Biochemist: The site on MepB, the Mep operon protein from Bacillota, mixes aromatic and aliphatic side chains with basic and polar ones. How does a helical minibinder cover the greasy parts without stranding a charge? These are the sequences.

Target: MNEFYQALTYVNKIFYEPNHLIINAIQEEAQNSDYGAGIFQLNSKSVRFRVAKITPNKIGQFVVFWEKDQANKNQAFSYEKATDLLVINTFTSDNHFGQFVFPKEVLVKQNILKTPTTKGKMAIRVYPRWEHPTSKQALETQKWQLAYFIEVNNTNRFPGQELLKLYS

Starting binder: SYDDEYDEHELRYLMLMPEASPESREELSAVDRVFHEYGERIREAEARGEDTDALWEELFRRLDRLLDELERAIERSKRR

Modelled complex:
């Protein structure tokens, strides 16, 4: 079972289905596959889906999202062709789950998507609520990221639940 | 920022690793050791509230050199 379908099956069962979010048009992405890469439609929104990885040498979780240009070179995804949402799934080592749901407009503001004036980024580090970075810059990064973080657990109410509207 | 630059080096390494031949094993190990050593030293210094600028700058200088060496080794193996 590849990383994308394993992760999507789990996230659908614990998060999308219970909240009446319907997945359509599922397509696995060959590039970035170690990071659970795929795209799909969720209700009215197009989604690029990723699973971040805990890295042993630095606090936070690493995730990649790059494409090939016309010369077959890696580049950041462009705003023009981006999905409505970039969705980054994070897990603790004991499988506690949280999801970042980033609208493409936020990604442009943070210089993550390529534009005519910026080259964007092909990878970022995300800091879910349970990560505790110590540098001033990582704390600033975590601060804006947490505005888009949904922490799903076994309750009817969960942190970030209001963000479900981003999927509608 | 140091965090952004770290991630750029980690990405560069991630992209180079699958291209490496068995002959590049020492170059790969050298990169791994630098990430590990400096990750630990920076984390410890931050926990003590110490200035980490010199550690970050040395990390990036070492990574630049080692990743350039790895990339050259990969390119040489492709021409043979």
């Amino acid at each position: 079972m590849n990383e994308f379908y394993q992760a999507l099956t789990y996230v659908n069962k614990i998060f999308y289905e219970p909240n009446h979010l319907i997945i359509n048009a599922i397509q696995e992405e060959a590039q970035n596959s170690d990071y659970g890469a795929g795209i799909f439609q969720l209700n009215s929104k197009s989604v690029r889906f990723r699973v971040a990885k805990i890295t042993p040498n630095k606090i936070g979780q690493f995730v990649v999202f790059w494409e090939k240009d016309q010369a077959n070179k890696n580049q950041a995804f462009s705003y023009e062709k981006a999905t409505d949402l970039l969705v980054i799934n994070t897990f603790t080592s004991d499988n506690h789950f949280g999801q970042f749901v980033f609208p493409k407009e936020v990604l442009v503001k943070q210089n993550i998507l390529k534009t005519p004036t910026t080259k964007g980024k092909m990878a970022i580090r995300v800091y879910p609520r349970w990560e505790h970075p110590t540098s001033k810059q990582a704390l600033e990064t975590q601060k804006w990221q947490l505005a888009y973080f949904i922490e799903v657990n076994n309750t009817n109410r969960f942190p970030g639940q209001e963000l479900l509207k981003l999927y509608s | 920022s140091y965090d952004d630059e770290y991630d750029e080096h980690e990405l560069r390494y991630l992209m180079l690793m699958p291209e490496a031949s068995p002959e590049s094993r020492e170059e790969l190990s050298a990169v791994d050791r630098v990430f590990h050593e400096y990750g630990e030293r920076i984390r410890e210094a931050e926990a003590r509230g110490e200035d980490t600028d010199a550690l970050w700058e040395e990390l990036f200088r070492r990574l630049d050199r080692l990743l350039d060496e790895l990339e050259r080794a990969i390119e040489r193996s492709k021409r043979r």

Structural biologist: The target's strands present Phe62, Val64, Ala123 and Arg125, its loops Lys58, Trp66 and Met122, and a helix Gln137. The binder faces them mainly with its first helix. Every structure and binding change here is computed, not measured.

Biochemist: Does Glu10→Asp/Glu46→Pro hurt or help?

Structural biologist: It hurts predicted binding badly, leaving no reliable pose. Glu10, in helix 1, lies against the target's Phe62 and pairs with its Arg125; Glu46, in helix 2, hydrogen-bonds to its Thr134. Aspartate may fall short, and proline may disrupt the helix. The starting design remains the incumbent.

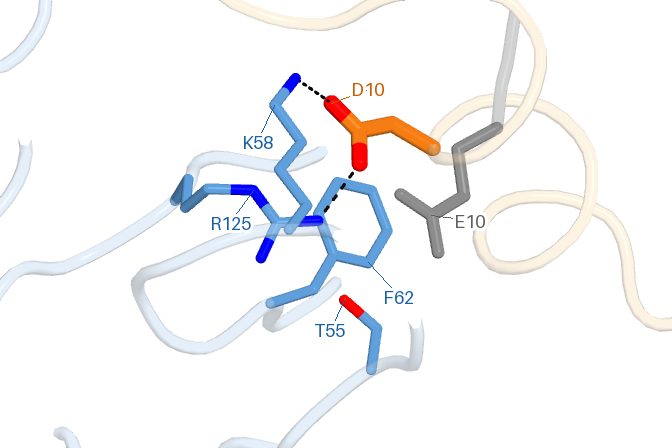
Glu10→Asp near the target's Phe62 and Arg125, with the old side chain gray, the new one orange and target residues blue. Only one of the repeated predictions is pictured each time, with dashes for its possible hydrogen bonds; the text goes by what most predictions agree on, which may be fewer bonds.

Biochemist: Is Ser1→Asn/Asp3→Glu a poorer binder than the incumbent?

Structural biologist: No, it is predicted to be better, and becomes the incumbent. Glu3, early in helix 1, keeps aspartate's bonds to the target's Lys58 and Ser135, but trades a hydrogen bond to Ala138's backbone for packing and a backbone hydrogen bond with Gln137. The terminal Asn1 still touches Gln137, without serine's hydrogen bond. Neither change can claim the gain alone.

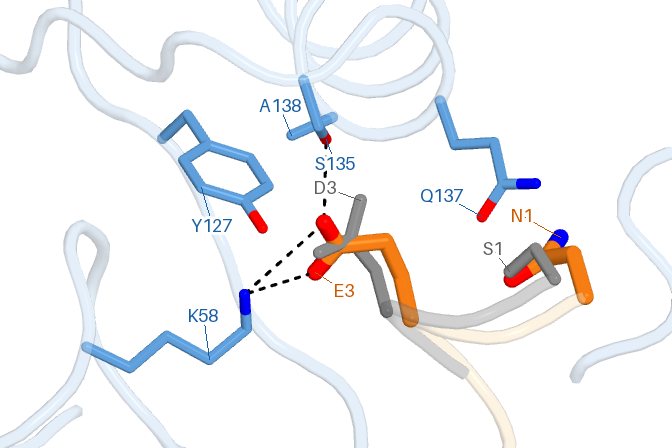
Asp3→Glu and Ser1→Asn beside the target's Lys58, Ser135, Gln137 and Ala138.

Biochemist: Any benefit from Asn1→Ile/Tyr2→Asn/Asp7→Asn/Arg43→Lys?

Structural biologist: None; it is a predicted liability. The binder's first two positions keep their contacts with the target's Gln137. Asn7, in helix 1, still meets the target's Phe62 and adds Ile124, but cannot form aspartate's salt bridge to Arg125. Lys43, in helix 2, drops arginine's hydrogen bond to the target's Asn57 backbone. Either loss could matter.

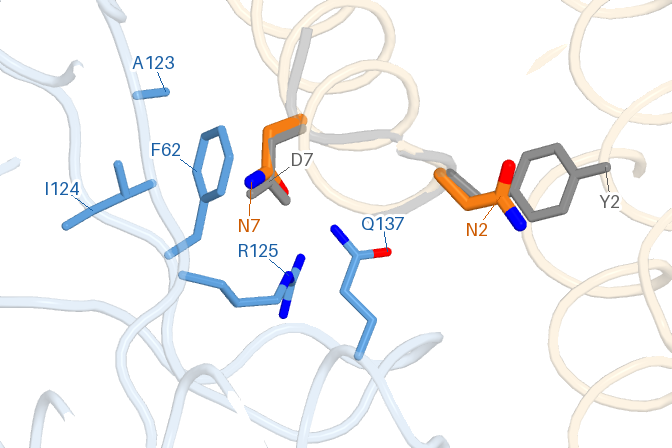
Asp7→Asn and Tyr2→Asn with the target's Phe62, Ile124, Arg125 and Gln137.

Biochemist: Does Asn1→His/Tyr6→Gln/Glu8→Trp/Phe35→Asn help or hurt?

Structural biologist: It hurts greatly in the prediction, and the binder has no dependable placement. Tyr6, in helix 1, normally rests on the target's Lys58, and glutamine offers no ring for that long side chain. Glu8 and helix 2's Phe35 only graze the target, although making Phe35 polar might unsettle the binder's fold.

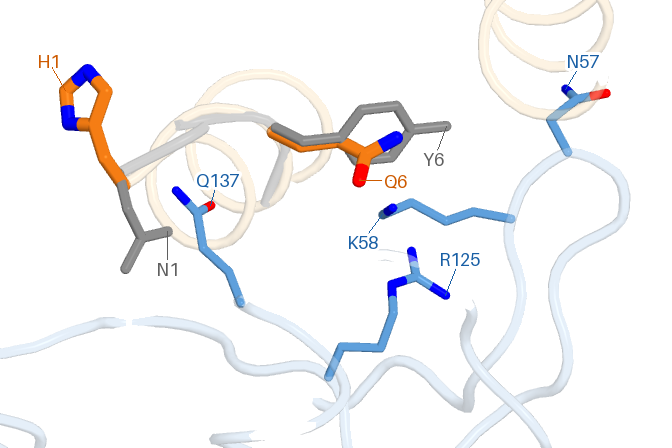
Tyr6→Gln and Asn1→His, overlaid on the earlier design's pose, near the target's Lys58 and Gln137.

Biochemist: Would Tyr2→Thr/Tyr6→Asp/Leu11→Trp/Phe35→Tyr bind less well than the incumbent?

Structural biologist: Yes, far less well by prediction, with no trustworthy pose. Leu11, midway along helix 1, nestles against the target's Val64, Met122 and Ala123, where tryptophan may be too bulky. The ring at binder position 6 also goes, so the blame cannot be apportioned.

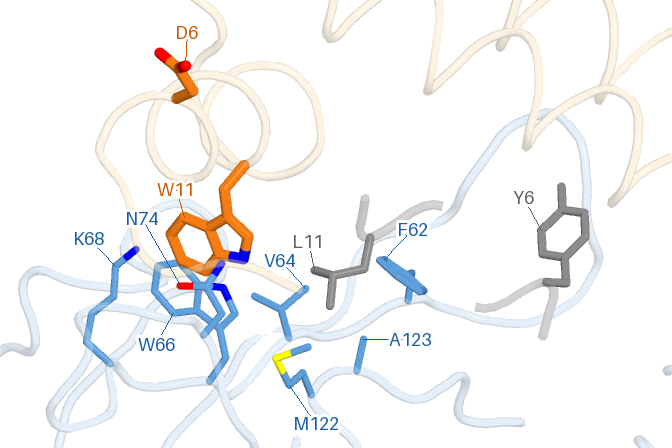
Leu11→Trp and Tyr6→Asp, overlaid on the earlier design's pose, with the target's Val64, Trp66, Met122 and Ala123.

Biochemist: Anything gained from Glu3→Thr/Leu11→Glu/Leu14→Lys/Phe35→Tyr?

Structural biologist: No, it is a severe predicted liability, and no convincing complex emerges. Leu11 and Leu14, a helical turn apart, cover nonpolar target surface, Leu14 at Phe62. Burying charges there would probably cost hydration with little return. Threonine also cannot replace Glu3's salt bridge to the target's Lys58.

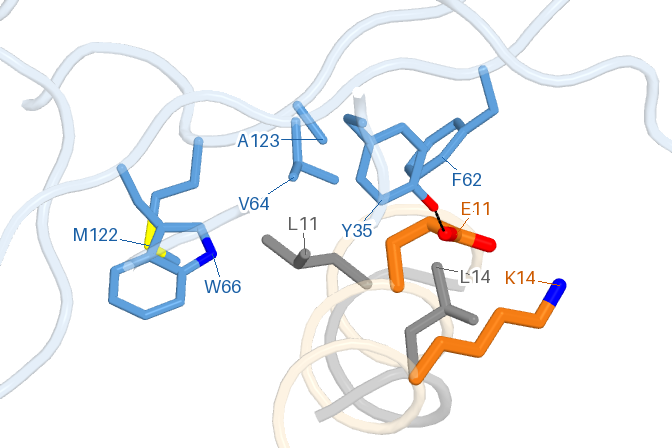
Leu11→Glu and Leu14→Lys facing the target's Phe62, Val64, Met122 and Ala123.

Biochemist: Does Glu46→Asn/Ala47→Arg hurt or help?

Structural biologist: Neither; predicted binding is about level, so the incumbent stays. Asn46 keeps the hydrogen bond and packing with the target's Thr134, though not the packing on Ser135, suggesting that charge is unnecessary here. Its helix 2 neighbour, position 47, makes no lasting target contact as either residue.

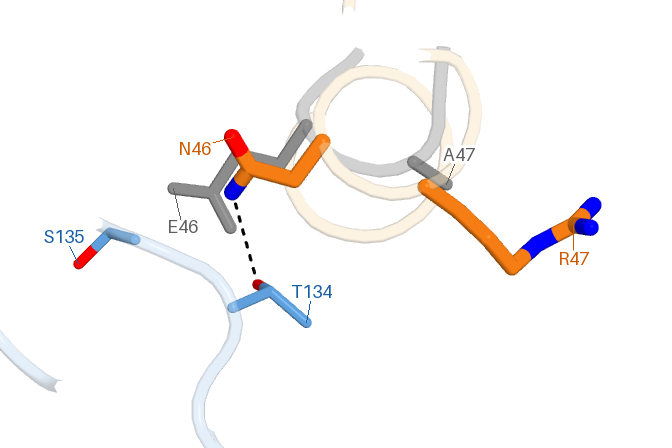
Glu46→Asn and Ala47→Arg beside the target's Thr134 and Ser135.

Biochemist: Is Asn1→Phe/Tyr6→Phe/Leu14→Met/His36→Gln a poorer binder?

Structural biologist: Yes, a much poorer one in the model. Phe6 still leans on the target's Lys58, but Phe1 only brushes its Gln137, and Met14 only skims its Tyr35 and Phe62. Gln36, in helix 2, touches the target's Asn57 without histidine's hydrogen bond. Several contacts loosen together, with no clear culprit.

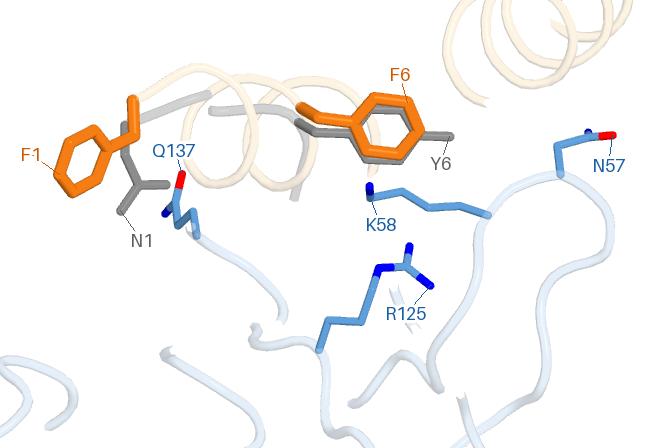
Tyr6→Phe and Asn1→Phe near the target's Asn57, Lys58 and Gln137.

Biochemist: Any benefit from Glu3→Lys/Leu11→Ile?

Structural biologist: None. The predicted penalty is large, and the pose becomes uncertain. Lysine puts a positive charge where Glu3 pairs with the target's Lys58, inviting repulsion. Isoleucine stays nonpolar but branches nearer the backbone, and may fit the target's Val64, Met122 and Ala123 less well.

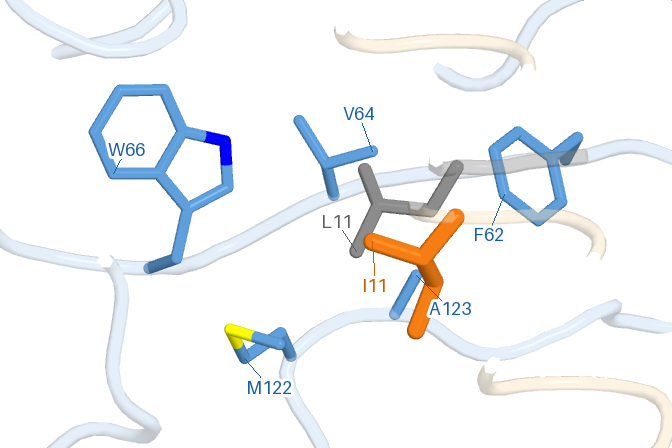
Leu11→Ile among the target's Val64, Met122 and Ala123.

Biochemist: Does Glu3→Asp/Asp4→Glu help or hurt?

Structural biologist: Neither, by prediction, and it isn't kept. Asp3 retains the bonds to the target's Lys58 and Ser135 and regains the one to Ala138's backbone. Next along the helix, Glu4 preserves the salt bridge to the target's Lys121. Both lengths of acid seem workable, which cautions against crediting the earlier gain to Glu3 alone.

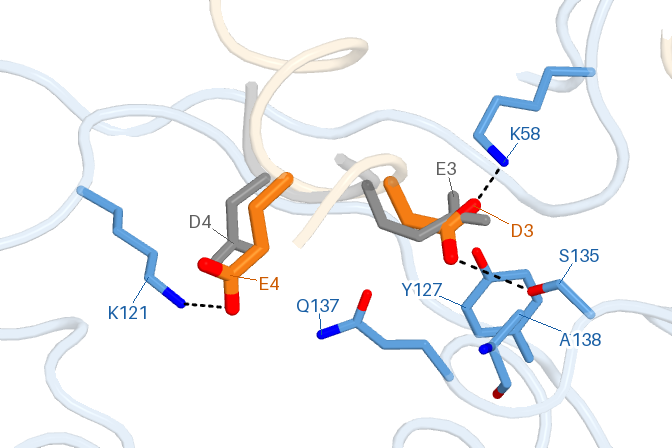
Glu3→Asp and Asp4→Glu with the target's Lys58, Lys121, Ser135 and Ala138.

Biochemist: Is Leu14→Val/Met15→Glu/Glu46→Asn/Trp56→Tyr poorer than the incumbent?

Structural biologist: No, it is a better predicted binder, and all these changes carry forward. Where leucine packed only on the target's Phe62, Val14 meets Tyr35, Phe62, Val64 and Trp66; perhaps the smaller side chain lets the helix settle closer. Glu15, late in helix 1, keeps methionine's contact with the target's Trp66 and now hydrogen-bonds to Asn74. Tyr56, in helix 3, hydrogen-bonds to the target's Lys58, which tryptophan scarcely reached. The gain belongs to the set, and comes despite Asn46 leaving the target and Asp4 losing its salt bridge to the target's Lys121.

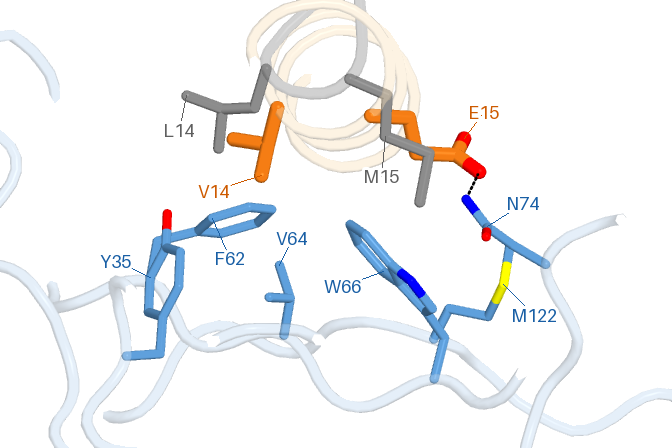
Leu14→Val and Met15→Glu against the target's Tyr35, Phe62, Val64, Trp66 and Asn74.

Biochemist: Is there any benefit in Asn1→Met/Asp4→Glu/Glu15→Arg/Tyr56→Trp?

Structural biologist: No, it is a heavy predicted liability. Arg15 touches the target's Trp66 and Asn74 without the hydrogen bond, and Val14 loses its hold on Val64 and Trp66. Trp56 gives up the bond to the target's Lys58, while Glu4 exchanges Gln137 for Lys121. Glu4 and Trp56 were tolerated earlier, so Arg15 is a reasonable suspect, though unproven.

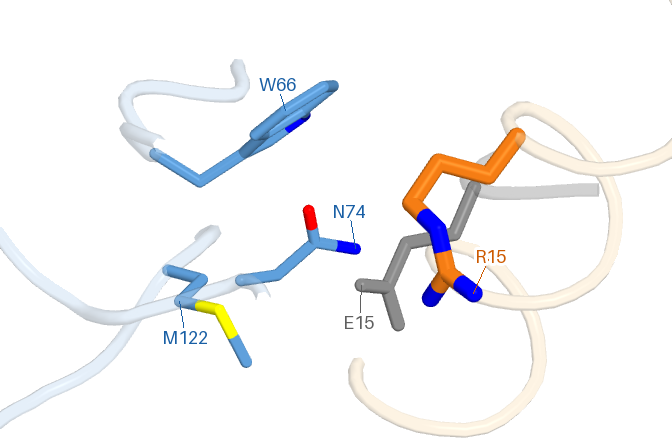
Glu15→Arg beside the target's Trp66, Asn74 and Met122.

Biochemist: Does His36→Ala/Tyr56→Arg hurt or help?

Structural biologist: Neither; the computed result is about the same, and the incumbent stands. Ala36 loses the hydrogen bond to the target's Asn57, and Arg56 loses the one to its Lys58. These bonds from helices 2 and 3 look dispensable, perhaps because water substitutes readily.

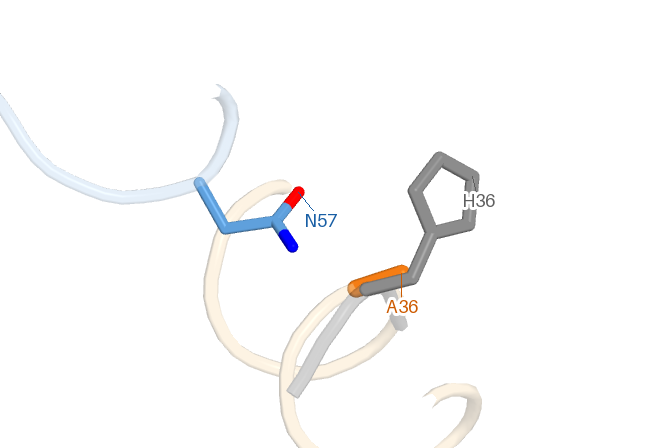
His36→Ala next to the target's Asn57.

Biochemist: Would Glu3→Gln/Leu11→Val be a poorer binder?

Structural biologist: Yes, far poorer in the prediction. Gln3 has glutamate's shape without its charge, and contacts the target's Gln137 but loses the bonds to Lys58 and Ser135. The shorter Val11 keeps the target's Met122 and Ala123 but misses Trp66, which Leu11 reaches in this incumbent. Lost charge and lost packing could both contribute.

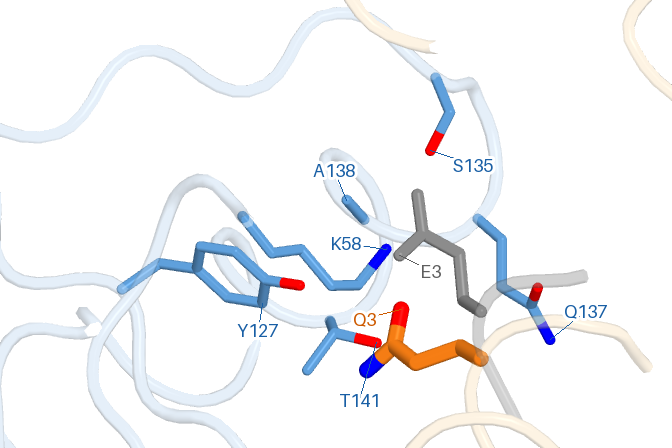
Glu3→Gln near the target's Lys58, Ser135 and Gln137.

Biochemist: Any gain from Tyr6→Phe/Asp7→His/Glu10→Gln/Leu11→Val?

Structural biologist: None; predicted binding drops sharply, with no credible pose. Asp7 and Glu10 sit on the same helical face, each touching the target's Phe62 and pairing with its Arg125. Replacing them removes that arginine's acidic partners, a plausible cause, though positions 6 and 11 change too.

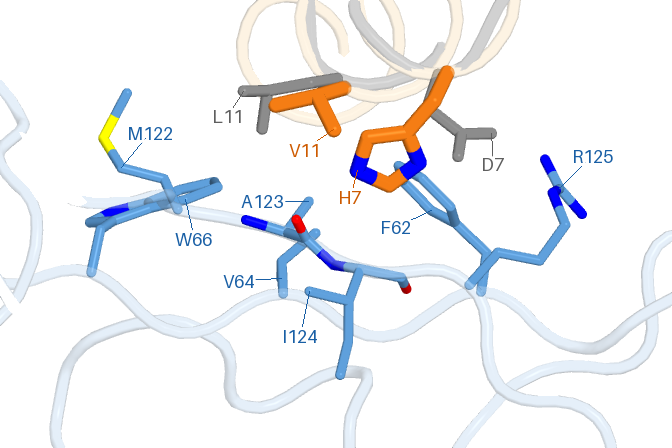
Asp7→His and Leu11→Val, overlaid on the earlier design's pose, with the target's Phe62, Trp66, Met122 and Arg125.

Biochemist: Does Glu10→Leu/Glu15→Asn help or hurt?

Structural biologist: It hurts substantially in the model. Leu10 still packs on the target's Phe62 but cannot pair with Arg125. The shorter Asn15 hardly reaches the target's Trp66 and Asn74. Between them, the unchanged Val14 loses the target's Tyr35, Phe62 and Val64, as though these acids help seat the helix.

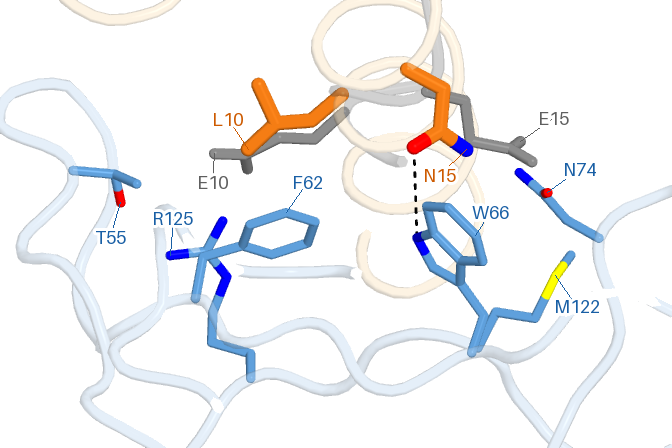
Glu15→Asn and Glu10→Leu with the target's Phe62, Trp66, Asn74 and Arg125.

Biochemist: Is Glu3→Tyr/Asp4→Tyr/Tyr6→Gln/Val14→Tyr poorer than the incumbent?

Structural biologist: Yes, it is predicted to be much poorer. Tyr3 finds new contacts, including a hydrogen bond to the target's Tyr127, but forfeits the Lys58 salt bridge, which Asp7 picks up. Tyr4 touches the target's Gln137 without aspartate's hydrogen bond, and Gln6 slips away from Lys58. Tyr14 merely grazes the target's Tyr35 and Trp66, perhaps too large for valine's niche.

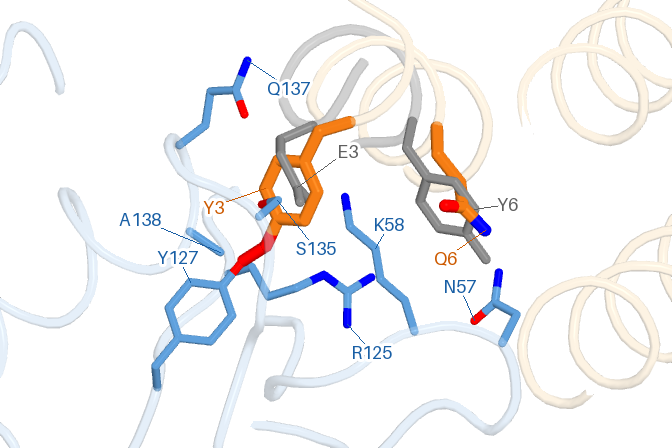
Glu3→Tyr and Tyr6→Gln near the target's Lys58, Tyr127 and Gln137.

Biochemist: Which candidate comes out best overall?

Structural biologist: The one combining Ser1→Asn/Asp3→Glu with Leu14→Val/Met15→Glu/Glu46→Asn/Trp56→Tyr. It is predicted to bind better than the start, with a confidently modelled interface.

Final binder: NYEDEYDEHELRYVELMPEASPESREELSAVDRVFHEYGERIREANARGEDTDALYEELFRRLDRLLDELERAIERSKRR

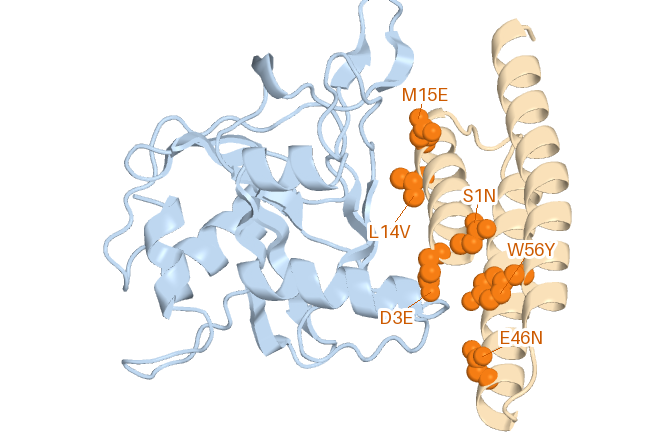
The final complex, with the target pale blue, the binder pale orange and side chains that differ from the start as orange spheres.

Biochemist: So what does this target want from a binder?

Structural biologist: The predictions favor a first helix that offers acids to the target's basic residues and modestly sized hydrocarbon to its nonpolar patch. Binder position 3 suits glutamate or aspartate, for the target's Lys58 and Ser135, with Tyr6 lying along that same lysine. Asp7 and Glu10 serve the target's Arg125 while covering Phe62. Leu11 fits against the target's Trp66, Met122 and Ala123, Val14 fits among Tyr35, Phe62, Val64 and Trp66, and Glu15 reaches Asn74. Binder positions 36, 46, 47 and 56 appear more forgiving.

The predictions disfavor removing the charge at binder positions 3, 7 or 10, replacing Leu11, putting charge or a large ring at 14, and introducing proline into helix 2. Because the changes always come in groups, each of these preferences is an inference from the pattern across candidates.